Mutating a minibinder against a ChsH2 OB-fold protein

The target is a ChsH2 C-terminal OB-fold domain-containing protein from Alphaproteobacteria.

Target sequence: MFKETIDVPGPDRIYRNYLEAGEIRIQRCKASSEYFFPPRLISPRNRSRDWEWVEISGCGVIYSASVVRRKPERGGDYSIVLVDLDEGVRMMSTMTDVASAEVAIGQRVHLGIGDFDGEKAVVLKIAKHDGEAS

Starting binder sequence: MRFSFEDFRDMDEEELKRAQAQLIKDFRKAAKNRKNDPAVQEVERFVARMERSPRPTASDLQFLFNLMELLE

Predicted starting complex, target first:
Amino acid sequence: MFKETIDVPGPDRIYRNYLEAGEIRIQRCKASSEYFFPPRLISPRNRSRDWEWVEISGCGVIYSASVVRRKPERGGDYSIVLVDLDEGVRMMSTMTDVASAEVAIGQRVHLGIGDFDGEKAVVLKIAKHDGEAS
Amino acid sequence: MRFSFEDFRDMDEEELKRAQAQLIKDFRKAAKNRKNDPAVQEVERFVARMERSPRPTASDLQFLFNLMELLE
Repeated sequence: MFKETIDVPGPDRIYRNYLEAGEIRIQRCKASSEYFFPPRLISPRNRSRDWEWVEISGCGVIYSASVVRRKPERGGDYSIVLVDLDEGVRMMSTMTDVASAEVAIGQRVHLGIGDFDGEKAVVLKIAKHDGEAS
Repeated sequence: MRFSFEDFRDMDEEELKRAQAQLIKDFRKAAKNRKNDPAVQEVERFVARMERSPRPTASDLQFLFNLMELLE
């Protein structure tokens, strides 16, 4: 069975396309200035279609973290984490250093772009010295 | 693990609550007779946090879903 080809990318594809281009962007409703995630066609609060893609600050605080033990032949250990971004959205991501996930809850992190199982993804690194600029 | 959001992305609050309830039910069925497993104990701690929260997010459910895949 073949589905009809549609040339208009959905929000999830656009989000991933930005990652492939080296940019982390999320949606922000123009009327309310509220960010939202995951990618959607309609702003969840006011159901507006009038939103924009905005490059984010790249900072957040870890809300939850788990280390997945995986055999090396399947790609090795990795983490899954929930991060509360400074923009007020919660995002699922992974730590660049697996050991960091074991003490991550409550820590500030910086967002970057990395590869996870062959796909571009947001990745997290613990920020040194809370509030450090660089 | 999947970073796809299609499962929960467009759910409204009531749909997210129903999905949360179903995921927790599935977790407890899978966790039966495995209470000593550290992975199960970790998921249980997260579930307890979710149950204290009035509004699940799509990211919360995706996180729980990924944790549960490791138990199977």

All structures and binding effects described here are computed predictions, and none has been measured.

Step 1 combines R49M in binder helix 3 with F63W in helix 4, and ranks far worse than the starting design. Originally, R49 lies against target Y63 and hydrogen bonds to its backbone, while F63 sits among target S64, A65, I80, V81, L82 and M92. The variant cannot be placed reliably. Methionine cannot supply arginine's side-chain hydrogen bond, and tryptophan may be too bulky for this patch.

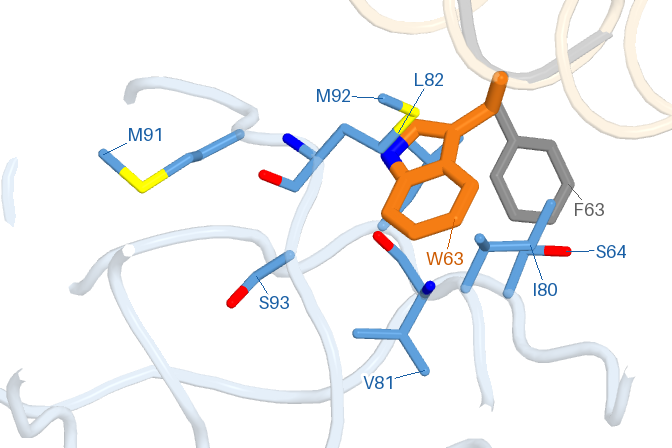
F63W, with the variant laid onto the earlier pose, showing the old side chain in gray, the new in orange, and target residues including I80, L82 and M92 in blue. Each close-up shows one of several predicted models, with close polar atoms joined by dashes; the text follows the consensus of the predictions, so the two can differ.

Step 2, F3Q with L67V, is computed to be unfavorable. In the binder's opening loop, F3 rests on target M92, S93, T94 and F116, and glutamine keeps only F116. On helix 4, L67 meets target I80, whereas the shorter valine just grazes I80 and S66. Binder E42 and F63 also lose their packing against target S66 and M92, respectively. Reduced nonpolar burial is a likely cause.

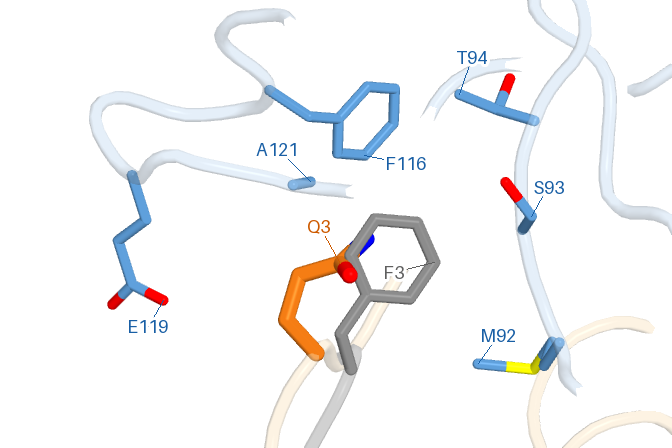
F3Q beside target M92, S93, T94 and F116.

In step 3, F3W, F5L and D60Q come out far behind in the prediction. The binder adopts a different pose, in which W3 makes no lasting contact and L5, like F5 before it, has none either. On helix 4, D60 forms a salt bridge with target R90, but Q60 only brushes target S66 and V67. Removing the charge may release an anchor, although the larger ring at position 3 could also contribute.

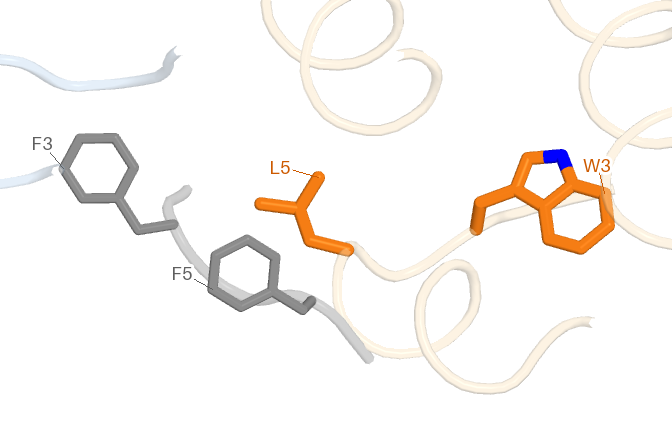
F3W and F5L, with the old binder laid onto the new pose and no target residue near enough to draw.

Step 4 introduces R2M, Q62F and F63W, which are predicted to destabilize the complex strongly. Beforehand, binder R2 skims target M92, and Q62 and F63 both lean on it. Afterward, no dependable binding arrangement emerges. Tryptophan at 63 is shared with step 1, which supports the suspicion of crowding without isolating it.

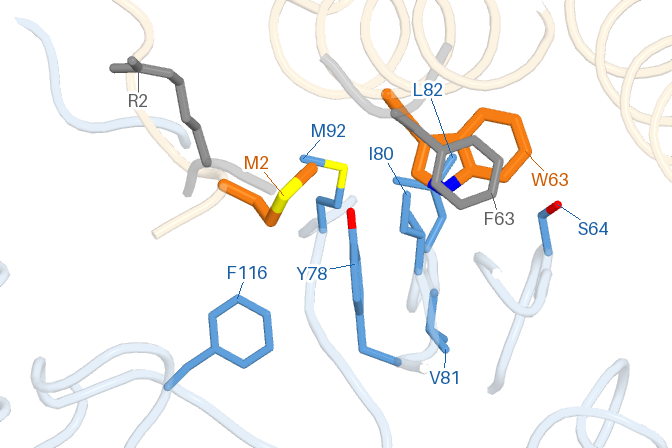
F63W and R2M with target I80, L82, M92 and F116.

Step 5 pairs E42M with Q62I and ranks worse. On helix 3, E42 touches and hydrogen bonds to target S66, and methionine retains the touch without the bond. I62 sits against target M92 just as glutamine does, while binder F63 slips off target A65. The added hydrophobicity brings no new partner, so the lost hydrogen bond may go uncompensated.

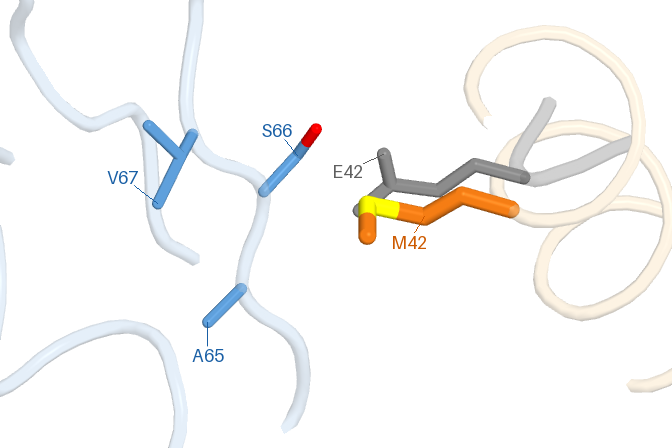
E42M next to target A65, S66 and V67.

For step 6, R49M with F63I is computed to be highly unfavorable. The binder no longer has a well-defined position on the target. Isoleucine is nonpolar but lacks the broad ring that reaches from target S64 to M92. The side-chain bond from binder R49 to target Y63 is also removed, so either mutation could be responsible.

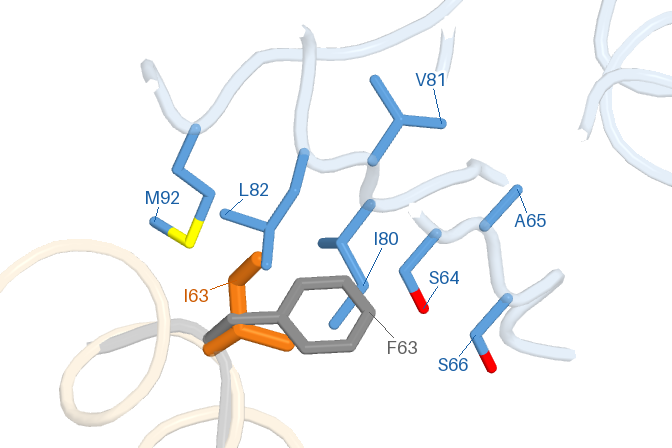
F63I, overlaid on the earlier pose, among target S64, A65, I80, L82 and M92.

Step 7, R9L with Q62V, comes out behind in the prediction. On helix 1, R9 lies against target P38, while leucine makes only glancing contact with P38, P39 and R40. V62 still reaches target M92. Looser contact with the target loop may matter, as may the poor helix-forming tendency of a beta-branched residue at 62, a feature shared with step 5.

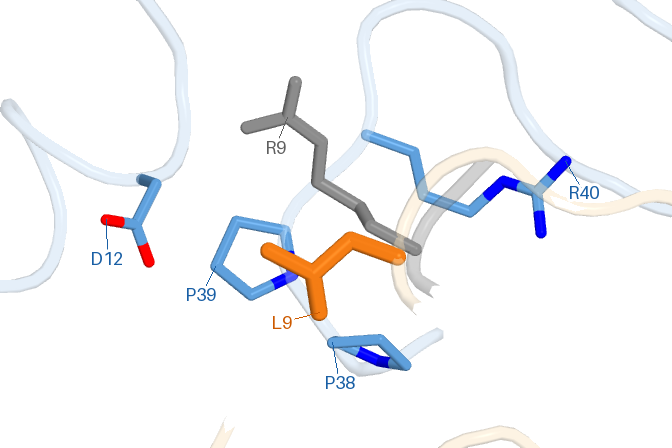
R9L near target D12, P38, P39 and R40.

With S59R, L67P and L70A, step 8 ranks far worse. All lie on helix 4, where S59 hydrogen bonds to the backbone of target R90, L67 meets target I80, and L70 meets target V68. The variant's placement is too uncertain to read contacts from. Arginine puts bulk and positive charge beside R90, proline tends to break helices, and alanine has little reach, so each is a plausible liability.

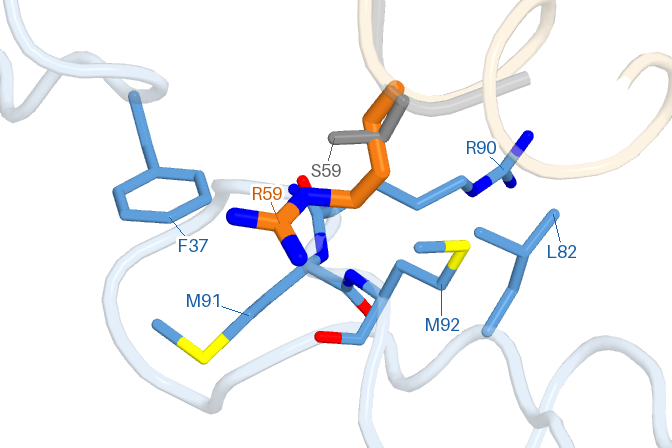
S59R, superimposed on the earlier pose, with target F37, R90, M91 and M92.

Step 9 makes F5M, F63Q and L67T, and is predicted to destabilize the complex greatly. Binder F5 has no stable contact to lose, but F63 and L67 both cover target I80. No convincing pose is found for the variant. The likeliest reading is that polar side chains serve this hydrophobic part of the target's sheet poorly.

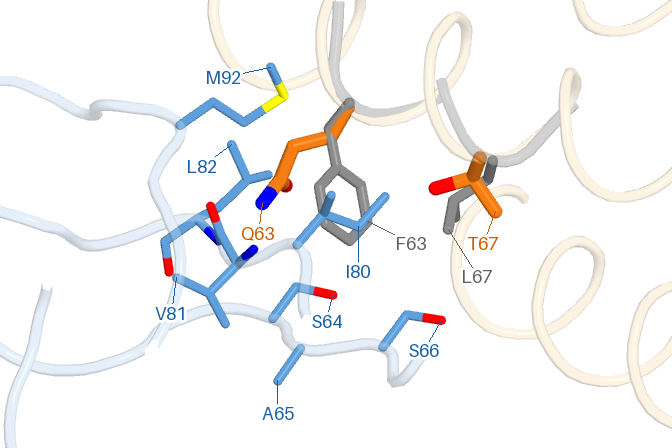
F63Q and L67T, placed on the earlier pose, facing target S64, I80, L82 and M92.

In step 10, R9N and S59K come out far behind in the prediction, leaving the starting sequence as the best design so far. The mutations replace the binder's R9, which rests on target P38, and S59, which bonds to the backbone of target R90. The binder fails to settle into a clear position. As in step 8, a long positive side chain may fit badly where serine approaches the backbone closely.

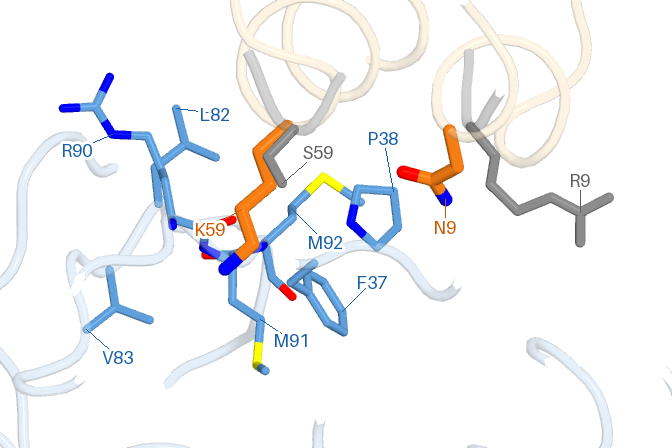
S59K and R9N, laid onto the earlier pose, near target F37, P38, R90 and M92.

Step 11 combines R9D with T57L and ranks better. Position 9 trades its packing on target P38 for a backbone hydrogen bond to target R40, and binder M11 gains a backbone bond to R40 too. In the loop before helix 4, T57 hardly reaches target R90, whereas leucine lies against it. Aspartate plausibly suits the neighborhood of positive R40 better than arginine does, and leucine may cover the nonpolar stem of R90. Their contributions cannot be separated, and both are carried forward.

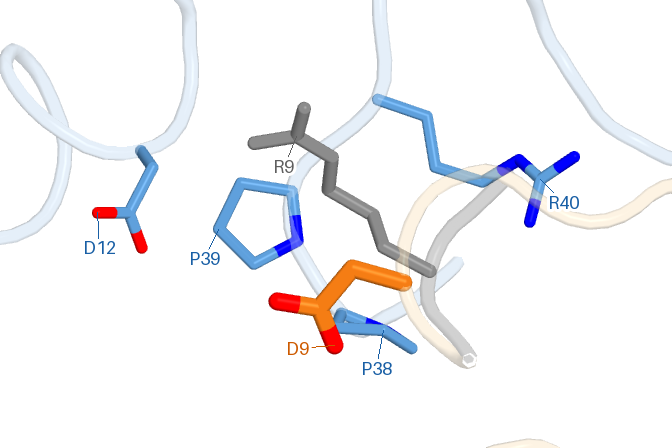
R9D alongside target D12, P38, P39 and R40.

Step 12 adds E42L and S59A to this new best design so far, and is computed to be very unfavorable. Binder E42 and S59 hydrogen bond to target S66 and the R90 backbone, respectively. Neither replacement has a polar side chain, and the variant has no trustworthy pose. Since alanine is small, the result suggests that the serine hydroxyl matters as well as its size, though E42L confounds that reading.

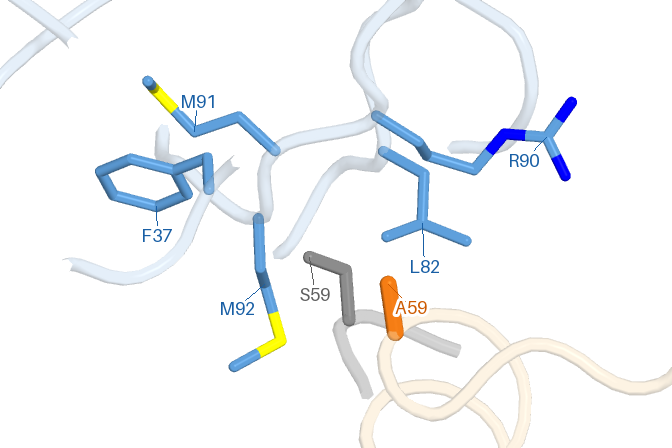
S59A with target F37, L82, R90, M91 and M92.

Step 13, R49I with D60E, ranks far worse than the best design so far. Isoleucine cannot reproduce the side-chain bond from R49 to target Y63. Glutamate keeps the charge that pairs D60 with target R90, but holds it a carbon farther out. With the binding mode unresolved, it remains open whether that extra length does any harm.

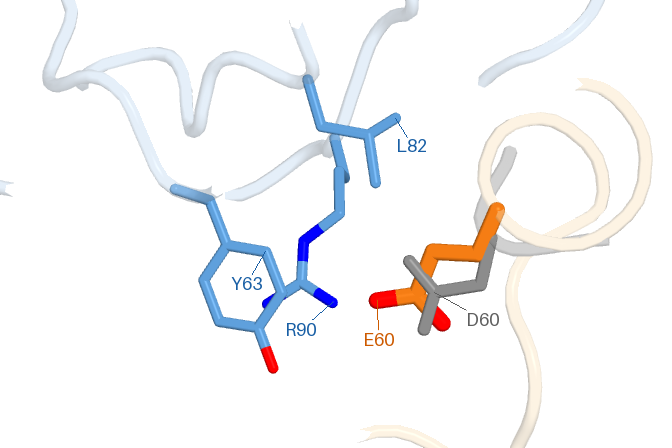
D60E, overlaid on the earlier pose, beside target Y63, L82 and R90.

M11R and F46Y, in step 14, are predicted to destabilize the complex. The backbone hydrogen bond from binder M11 to target R40 gives way to a faint contact, perhaps because the arginines repel. On helix 3, Y46 covers target S64 and L82 as phenylalanine does. Elsewhere, binder D10 and L67 gain packing on target R40 and I80, and binder R55 moves away from the like-charged target R45, but binder E6 approaches the like-charged target D12. The gains apparently fall short of the costs.

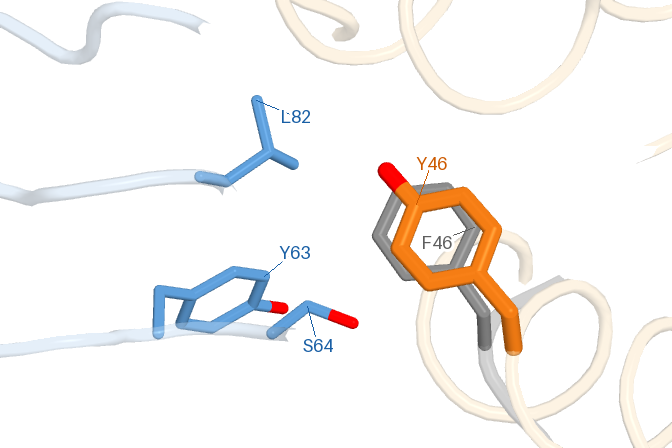
F46Y against target Y63, S64 and L82.

Step 15 brings D10E, R55Y and F63V, and comes out far behind in the prediction. Before mutation, binder D10 lightly touches target R40, and R55 sits near target R45. The variant yields no reliable complex. Any relief from removing that like-charge pair seems outweighed, most plausibly because valine is too small to fill the place of F63 over target I80, L82 and M92.

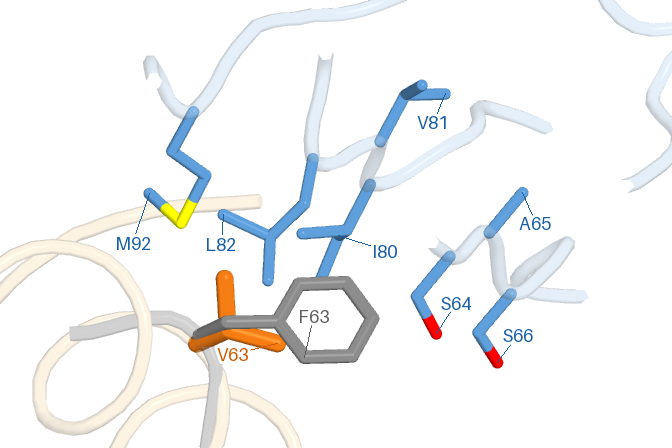
F63V, set onto the earlier pose, among target S64, A65, I80, L82 and M92.

Step 16, N66I with L70Q on helix 4, is computed to be favorable. N66 rests on target M92 alone, while isoleucine spans both I80 and M92, extending the nonpolar cover next to binder F63. Q70 preserves leucine's contact with target V68 and adds a hydrogen bond to the backbone of target R69. Either gain could explain the result, and both mutations join the best design so far.

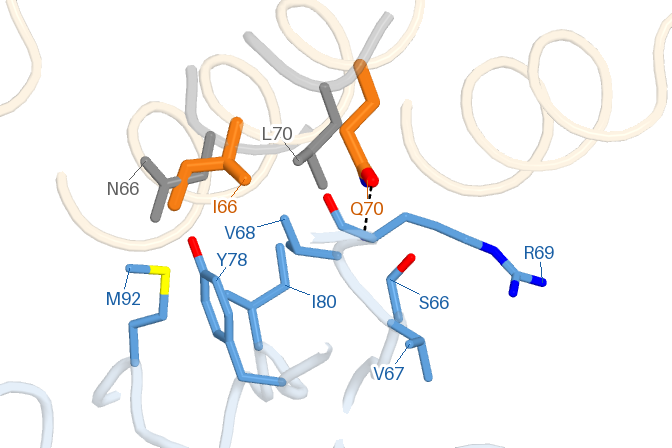
L70Q and N66I with target V68, R69, I80 and M92.

In step 17, M1Q, K17A and L57Y come out ahead in the prediction. Binder positions 1 and 17 have no persistent target contact before or after, and Y57 lies on target R90 as leucine does. The new interactions appear elsewhere: binder E13 forms a salt bridge with target R45, binder R55 forms one with target E34, and the backbone of binder R49 hydrogen bonds to target Y63. An aromatic ring can stack well on arginine, and removing K17 might free E13 to pair with the target, but the contacts do not single out a cause. All three mutations are kept.

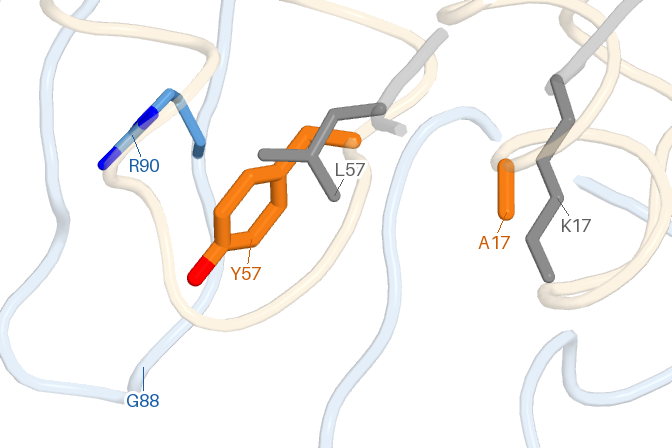
L57Y and K17A, with target G88 and R90.

Step 18 couples D60Q with the reversion I66N and ranks far worse. The salt bridge to target R90 becomes a hydrogen bond, and N66 keeps target I80 but lets go of M92. Binder Q62 picks up contact with M92, yet binder R55 loses its bridge to target E34, S59 its packing on target R90, and Q70 its bond to target R69. Together with step 3, this suggests that a neutral amide is a poor substitute for D60, although the reversion may share the blame.

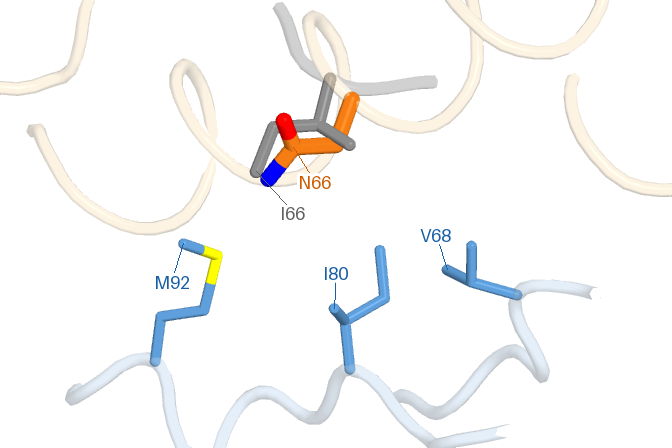
I66N near target V68, I80 and M92.

The best design overall is the one from step 17, which ranks far better than the start. It carries M1Q, R9D, K17A, T57Y (by way of leucine), N66I and L70Q, and its interface is predicted with confidence.

Final binder sequence: QRFSFEDFDDMDEEELARAQAQLIKDFRKAAKNRKNDPAVQEVERFVARMERSPRPYASDLQFLFILMEQLE

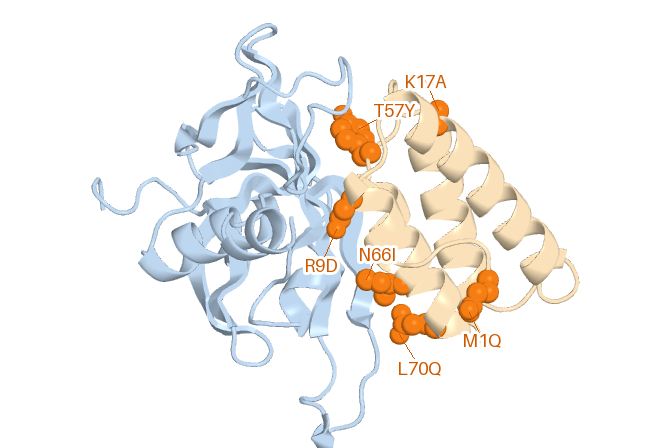
The whole final complex, with the target in pale blue, the binder in pale orange, and side chains that differ from the start as orange spheres.

The predictions favor a binder that covers the target's hydrophobic strand residues I80, L82 and M92 with well-fitted nonpolar side chains. Phenylalanine at binder position 63 is central, flanked by F46 and I66, with F5 also reaching M92 in the final model. Because mutations always came in groups, the preference at any single position is an inference.

Around that patch, the predictions favor specific polar partners. Target R90 is held by an aspartate at binder position 60, a small hydrogen-bonding serine at 59, and a large side chain at 57, tyrosine in the best design. Binder R49 and Q70 bond to the backbone of target Y63 and R69, and binder E42 bonds to target S66. The target's arginine-bearing loops are met by an acidic stretch of the binder: D9 and M11 offer backbone bonds to R40, while E13 and D12 pair with R45 and R47. Binder R55 adds a salt bridge to target E34.

The changes to avoid, as judged by the variants that contain them, are larger, smaller or polar residues at binder position 63, long positive residues or alanine at 59, glutamine or glutamate at 60, and nonpolar replacements at 42 and 49. Variants with hydrophobic substitutions at 62, or with valine, threonine or proline at 67, also fall behind. The predictions favor added hydrophobic bulk where it reaches more of the target and leaves the surrounding hydrogen bonds and salt bridges intact.